# Shaping a minibinder against a ComF family protein

The binder covered a largely helical surface of a ComF family protein from Chloroflexota, where hydrophobic side chains lay among acidic and basic ones. No binding was measured: all structures and outcomes here came from a computer model.

Target sequence: MGAWLCDACQQRAARVAPPFCTRCGDAITTGELCPRCQVTPLRLDCVRSAFYFEGVVRDTIHEFKYNGVTVLAEPLSDLMARYWHDHPLPADVLVPVALHKARLRERGYNQAELLARALGRRIGLPVNTATLVRQRATAPQVELDMQERKRNVEGAFEVHGQELTGRKVLLLDDVCTTAATLDACAAALRDGGVESVAALTLARAR

Starting binder, 68 residues: MDEEKLKKFKYYRILLFLMPSMEDEEEAIEFIKKIIEKIGKELGFSEEEIKEIQKIVIKAGKKARKER

Backbone model:
């Protein structure tokens, strides 16, 4: 019993730490930008993630995302707030990555919105959920390779109205894999006249 | 407690990961108790087993909070 429980405690979350790409947040060995960002920079100003999407972090996000354990938004946002205080990003409004209406009806909630609202209470920033909208239902990103993920989300988002014009936007999502979804959001936000777009996710692909 | 049954309670690792992130220890303990009760009933644990899991996780979680 005790030895087995000690093994569980040793399965600690893997934190993302420098050196990483100053734009996309991927791990690097030298320089400031990963090879991809050197060639084709994101429309995001930067992406940061607190943990790698593996082990207990992956299991936690899975329960939050697919098994309706929405109360997890509170402790998960505590983790995100702690990261944000240690690594602040320019922001005057939080914007969760939008979920298509059909997917929202199917799932019953947008996990990114739950995280954004819980985080906004903790760091004292307003949350905007109505201006960035997802027009096109897309295939689940987990099933696609990198090029397919990019094509899948390109053009899927729009900015409706002027509420984010001139704002420093912090996009929020639970997991960043290739940044394709976040970058598609950033493209739409820039077309909508925002001042800057950064992103914070709980986890990222290693 | 049967070690095989406790291993099937997948949420113990998740709760040990999350409990140190919560600022108020009393709120963390109450959160942990509620989650274990809900999931334990869904997984078919008895009330006595649920209370034992709660005790184990809370004790380990308090230790993890002191070490953060």
């Amino acid at each position: 019993m005790g030895a087995w429980l000690c093994d569980a405690c040793q399965q600690r979350a893997a934190r993302v730490a420098p050196p990483f790409c100053t734009r996309c947040g991927d791990a690097i060995t030298t320089g400031e930008l990963c090879p991809r960002c050197q060639v084709t920079p994101l429309r995001l100003d930067c992406v940061r993630s607190a943990f790698y999407f593996e082990g207990v972090v992956r299991d936690t996000i899975h329960e939050f995302k697919y098994n309706g354990v929405t109360v997890l938004a509170e402790p998960l946002s505590d983790l995100m707030a702690r990261y944000w205080h240690d690594h602040p990003l320019p922001a005057d409004v939080l914007v969760p990555v939008a979920l298509h209406k059909a997917r929202l009806r199917e799932r019953g909630y947008n996990q990114a919105e739950l995280l954004a609202r819980a985080l906004g209470r903790r760091i004292g920033l307003p949350v905007n959920t109505a201006t960035l909208v997802r027009q096109r239902a897309t295939a689940p990103q987990v099933e696609l390779d990198m090029q397919e993920r990019k094509r899948n989300v390109e053009g899927a988002f729009e900015v409706h109205g002027q509420e984010l014009t001139g704002r420093k936007v912090l996009l929020l999502d639970d997991v960043c894999t290739t940044a394709a979804t976040l970058d598609a959001c950033a493209a739409a936000l820039r077309d909508g006249g925002v001042e800057s777009v950064a992103a914070l996710t709980l986890a990222r692909a290693r | 407690m049967d070690e095989e049954k406790l291993k099937k309670f997948k949420y113990y690792r998740i709760l040990l990961f999350l409990m140190p992130s919560m600022e108020d220890e009393e709120e963390a303990i109450e959160f942990i108790k509620k989650i274990i009760e809900k999931i334990g009933k869904e997984l078919g644990f008895s009330e006595e087993e649920i209370k034992e899991i709660q005790k184990i996780v809370i004790k380990a979680g308090k230790k993890a909070r002191k070490e953060r």

All mutations were in the binder, and each variant was built from, and compared with, the best design so far.

## 1. P20Y

P20, in binder helix 2, only grazed target R82. Owing to P20Y, the predicted complex strengthened greatly, and the mutation was kept. The tyrosine lay against target Q11, while binder M22 and E23 gained contacts with target D78. Longer reach and relief of proline's strain on the helix may both have helped.

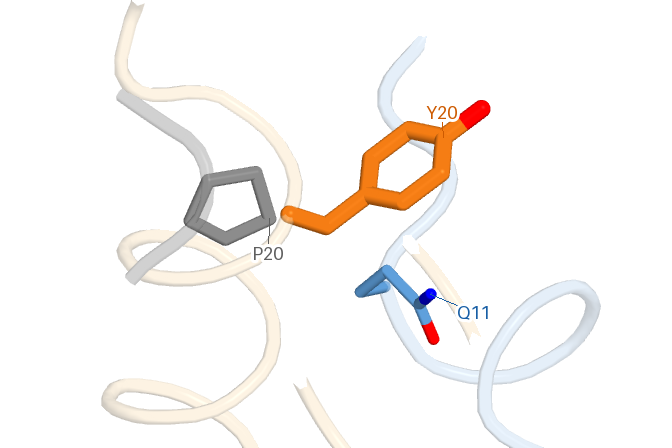
P20Y near target Q11, with the old side chain gray, the new one orange and target residues blue. Each close-up shows one of several predicted models, with close polar atoms joined by dashes; only those that persist from model to model count as bonds in the text.

## 2. F17L

F17, in helix 2, nestled among target A13, F51, V56, V57 and L79. Engineered into the best design so far, F17L sharply loosened predicted binding and was discarded. Leucine merely brushed target A13, so it was probably too small to fill this hydrophobic pocket.

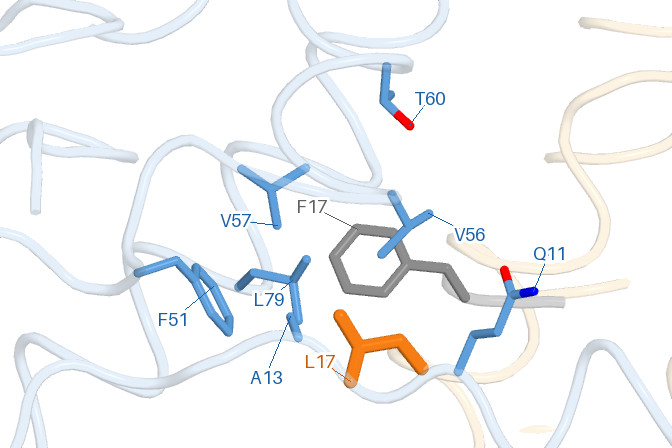
F17L among target A13, F51, V56, V57 and L79.

## 3. F31Q

F31, in helix 3, rested on target E74 and P75. The F31Q variant was predicted to bind far better and was carried forward. Glutamine touched both only lightly, but binder I35 gained contact with target P75, and I39 with target V69. Perhaps losing the bulky ring let the helix settle closer.

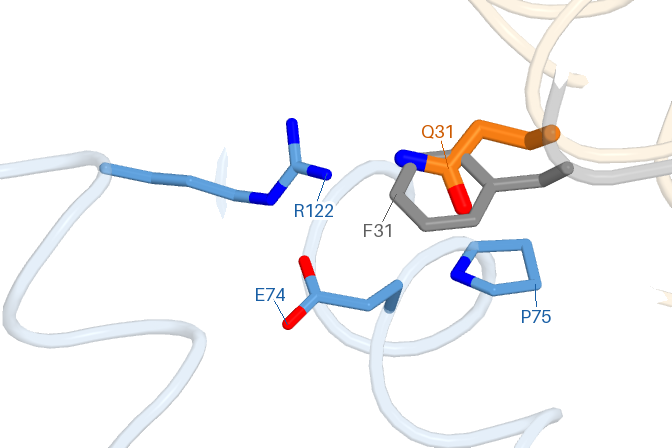
F31Q beside target E74 and P75.

## 4. I39V

I39, in helix 3, contacted target V69 and V71. With I39V, the modelled complex held about as before, and the mutation was not adopted. Valine only skimmed target V69, suggesting that isoleucine's extra carbon contributed little.

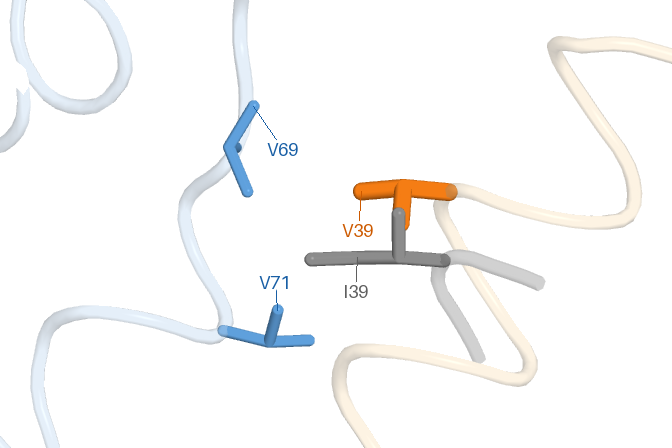
I39V beside target V69 and V71.

## 5. R13P

R13, in helix 2, hydrogen-bonded to target Q11. Introducing R13P preserved predicted binding, and the best design so far stood. Proline grazed target V56, and binder K10 formed a salt bridge with target E63, possibly offsetting the lost bond. Proline also tends to be tolerated near the start of a helix, as it was here.

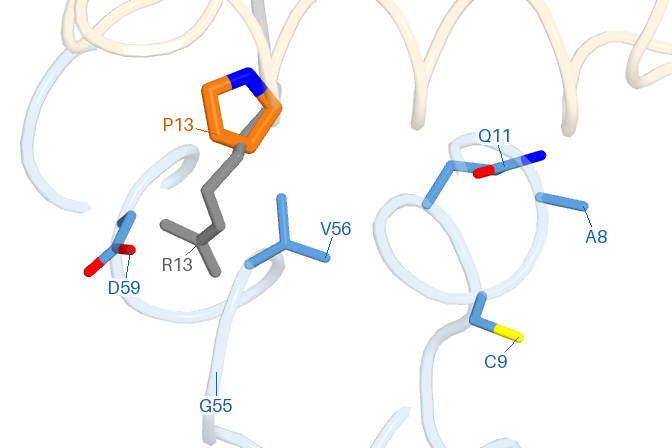
R13P near target Q11, V56 and D59.

## 6. Y11D+Y12E+E27D+E52D

In helix 2, Y11 hydrogen-bonded to target E63 and touched target V69, while Y12 lay on target W4 and L5. E27, in helix 3, paired with target R122, and E52, in helix 4, touched target M1. This variant was predicted to bind far worse and was dropped.

Binder D27 kept the salt bridge, but E12 and D52 made no lasting contacts, and D11 faced the like charge of target E63. Repulsion and lost aromatic packing were plausible causes, though no mutation was isolated.

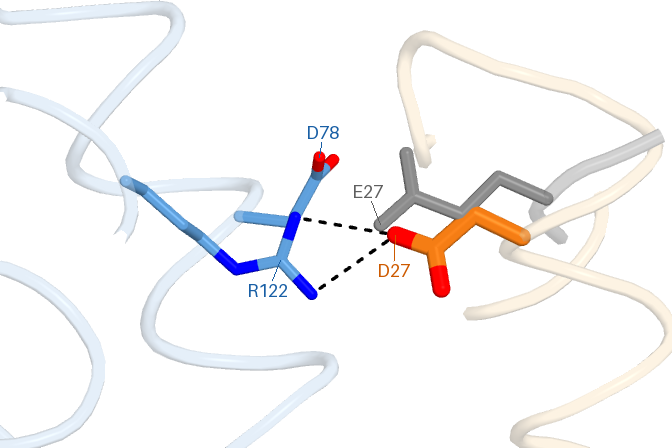
E27D with target D78 and R122.

## 7. L6Y+R13T+F17N+Q31K

L6, in helix 1, touched target M1, R13 bonded to target Q11, F17 filled the pocket, and Q31 brushed target E74 and P75. Owing to these mutations, the predicted complex weakened severely, and they were discarded. The model could not place the binder reliably. A small, polar asparagine in the hydrophobic pocket was the likeliest culprit, but the others may have contributed.

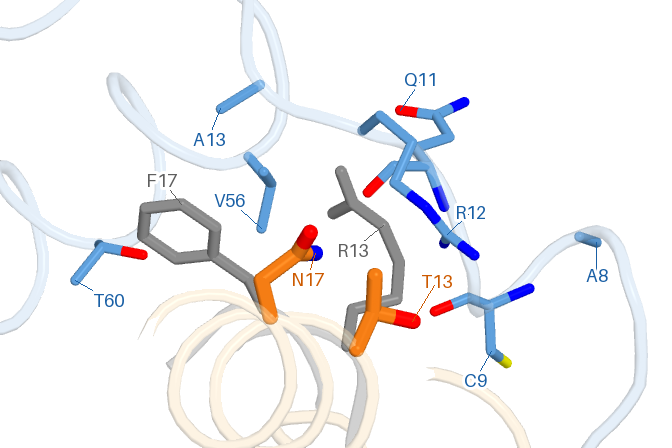
R13T and F17N, laid onto the earlier design's pose, near target Q11, A13 and V56.

## 8. E3R+F17Y+S21I+A64E

E3, in helix 1, contacted target M1 and W4, and F17 occupied the pocket. S21, in helix 2, touched target L79 and bonded through its backbone to target R82, while A64, in helix 4, had no regular partner. Together, the mutations greatly loosened predicted binding and were dropped.

The binder's placement was again uncertain. A buried tyrosine hydroxyl or crowding by isoleucine could have been responsible, but the effects could not be separated.

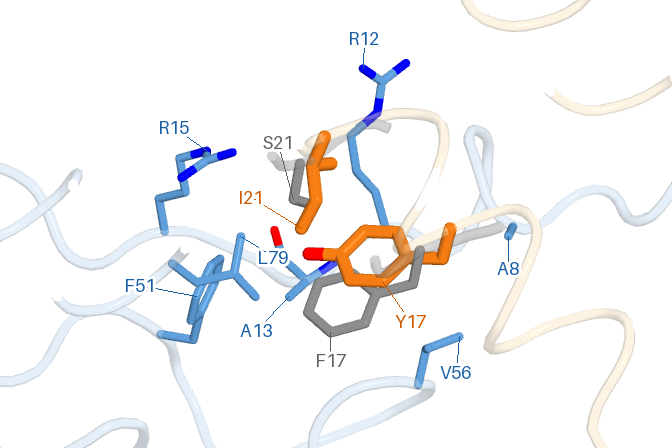
F17Y and S21I near target A13, F51, V56 and L79.

## 9. L6V+R13P+I39V+A64L

L6 touched target M1, R13 bonded to target Q11, I39 contacted target V69 and V71, and A64 had no regular partner. This variant was predicted to bind better, and all four mutations were kept.

Binder V6 lost its contact, P13 grazed target W4, Q11 and V56, and V39 stayed on target V69. Binder L64 reached target A8, and K10 paired with target E63. R13P and I39V had each been neutral alone, so the new leucine contact was an attractive explanation, but L6V or the combination could also have mattered.

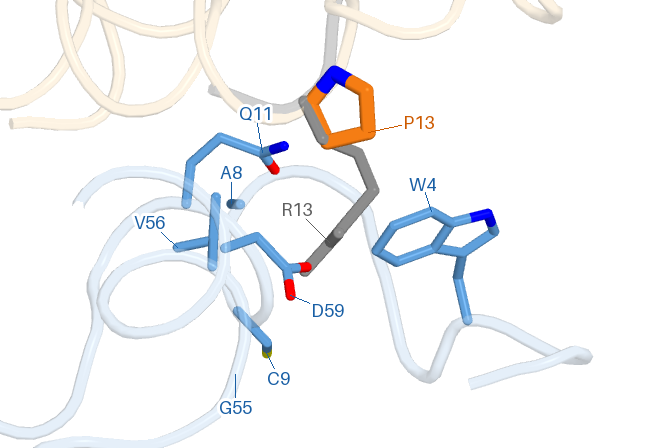
R13P near target W4, Q11 and V56.

## 10. E67W

E67, in helix 4, just reached target A8. After E67W, the modelled complex stayed about as stable, and the mutation was left out. Tryptophan found no lasting partner, so its large surface apparently went unused.

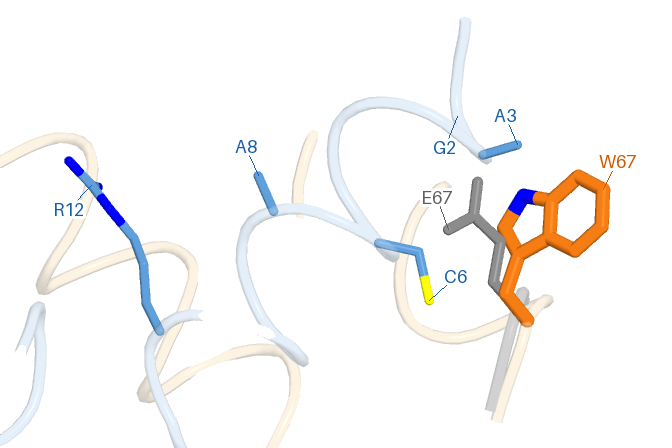
E67W near target A8 and R12.

## 11. I14W

I14, in helix 2, sat against target D59 and T60. Engineered into the best design so far, I14W loosened predicted binding and was rejected. Tryptophan reached target T60, E63 and L72, but binder Y11 lost its hydrogen bond to target E63, and binder V39 left target V69. The large ring probably displaced useful contacts.

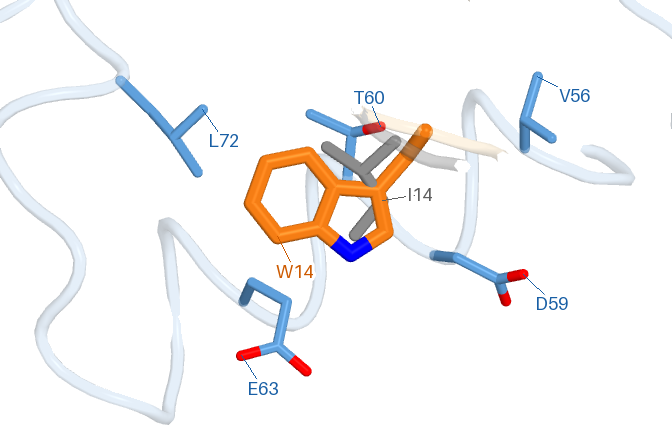
I14W among target D59, T60, E63 and L72.

## 12. L16Y+L18I+K38G+V39L

In helix 2, L16 brushed target Q11 and L18 lay on target P75. In helix 3, K38 touched target V71 and V39 touched target V69. This variant was predicted to bind far worse and was discarded.

Binder I18 and L39 kept their partners, Y16 and G38 had none, and the salt bridge from binder K10 to target E63 disappeared. Glycine may have destabilized helix 3, though no single mutation could be blamed.

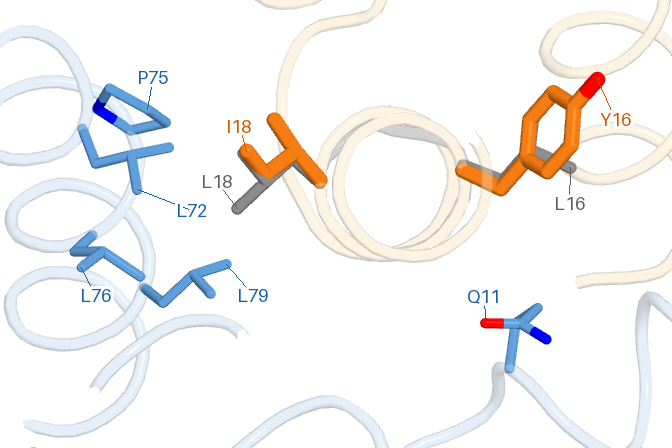
L18I and L16Y near target Q11, P75 and L79.

## 13. E27D

E27 formed a salt bridge with target R122, close to the acidic target residues E74 and D78. With E27D, the predicted complex held about as well, and glutamate was retained. Aspartate still reached target R122, so either acid seemed adequate, making this mutation an unlikely cause of the loss in variant 6.

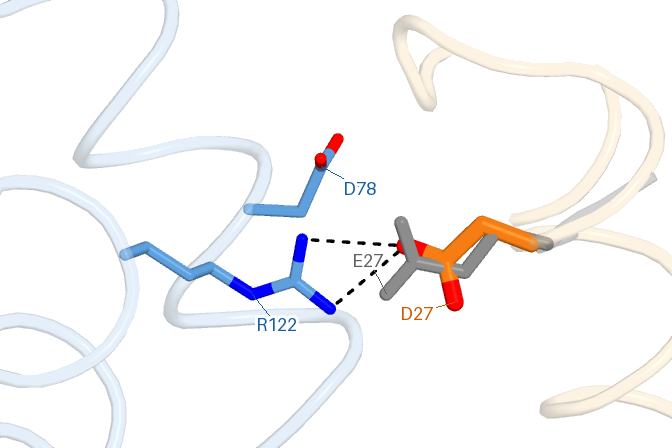
E27D with target D78 and R122.

## 14. Y11E

Y11 lay against target E63 and hydrogen-bonded to it. Introducing Y11E loosened predicted binding, so tyrosine stayed. Glutamate replaced those contacts with a like-charge pairing that was probably repulsive, echoing Y11D in variant 6.

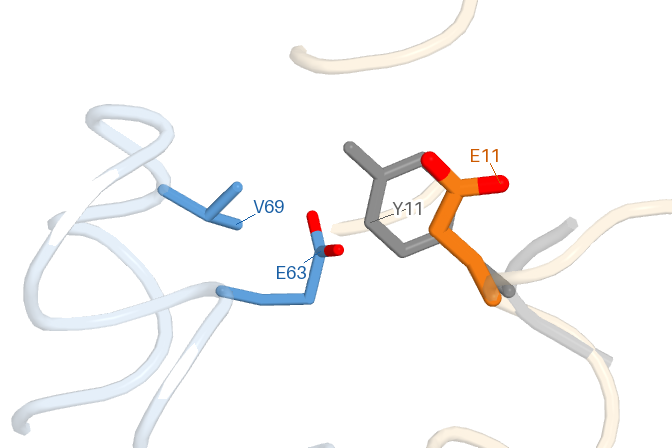
Y11E near target E63 and V69.

## 15. S21A

S21 touched target L79 and made a backbone hydrogen bond to target R82. The S21A variant was predicted to bind about as well and was not adopted. Alanine kept the contact with target L79 but lost the bond, suggesting that neither the bond nor the hydroxyl was essential.

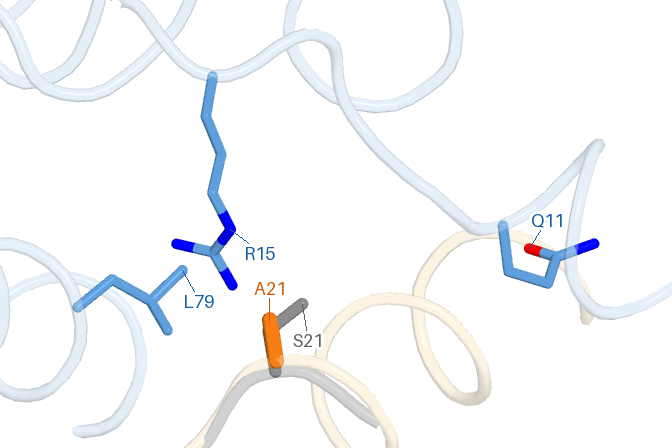
S21A near target R15 and L79.

## 16. F17R

F17 still sat among target A13, F51, V56, V57 and L79. Owing to F17R, the predicted complex weakened drastically, and the mutation was rejected. No reliable binding arrangement emerged, probably because this nonpolar pocket could not accommodate a charge.

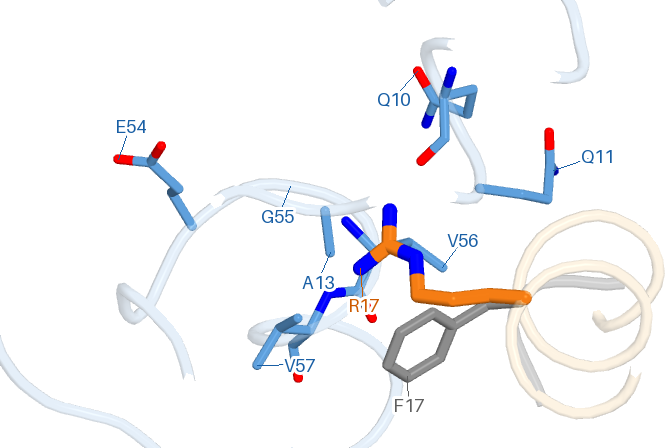
F17R, laid onto the earlier design's pose, near target A13, V56 and V57.

## The overall best design

Variant 9 was the best overall, with far stronger predicted binding than the start. It carried L6V+R13P+P20Y+F31Q+I39V+A64L.

Final sequence: MDEEKVKKFKYYPILLFLMYSMEDEEEAIEQIKKIIEKVGKELGFSEEEIKEIQKIVIKAGKKLRKER

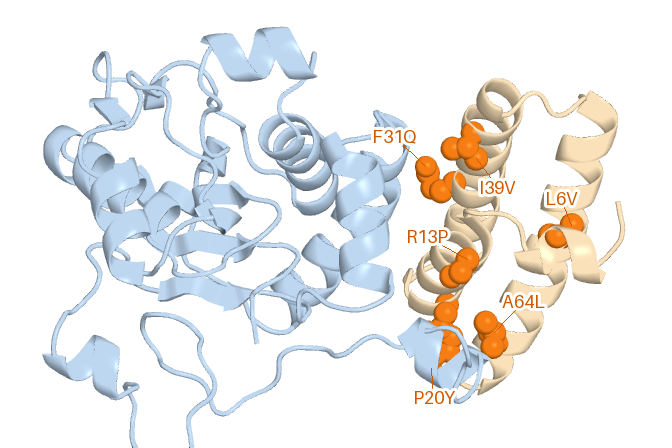
The final complex, with the target pale blue, the binder pale orange and side chains that differ from the start as orange spheres.

## What this target wanted

Above all, the predictions favored phenylalanine at binder position 17, in the pocket of target A13, F51, V56, V57 and L79. Around it, they favored Y11 against target E63, a moderately sized I14 against target D59 and T60, and tyrosine over proline at position 20, which ended up hydrogen-bonded to target R12.

On binder helix 3, glutamine was preferred to phenylalanine at position 31, while I35 and V39 covered target V69, V71 and L72. Serine or alanine served at binder position 21, and either acid at position 27 paired with target R122. Binder L64 against target A8 was promising but never tested alone.

The predictions argued against a smaller or charged side chain at binder position 17, an acid at position 11 facing target E63, and tryptophan's bulk at position 14.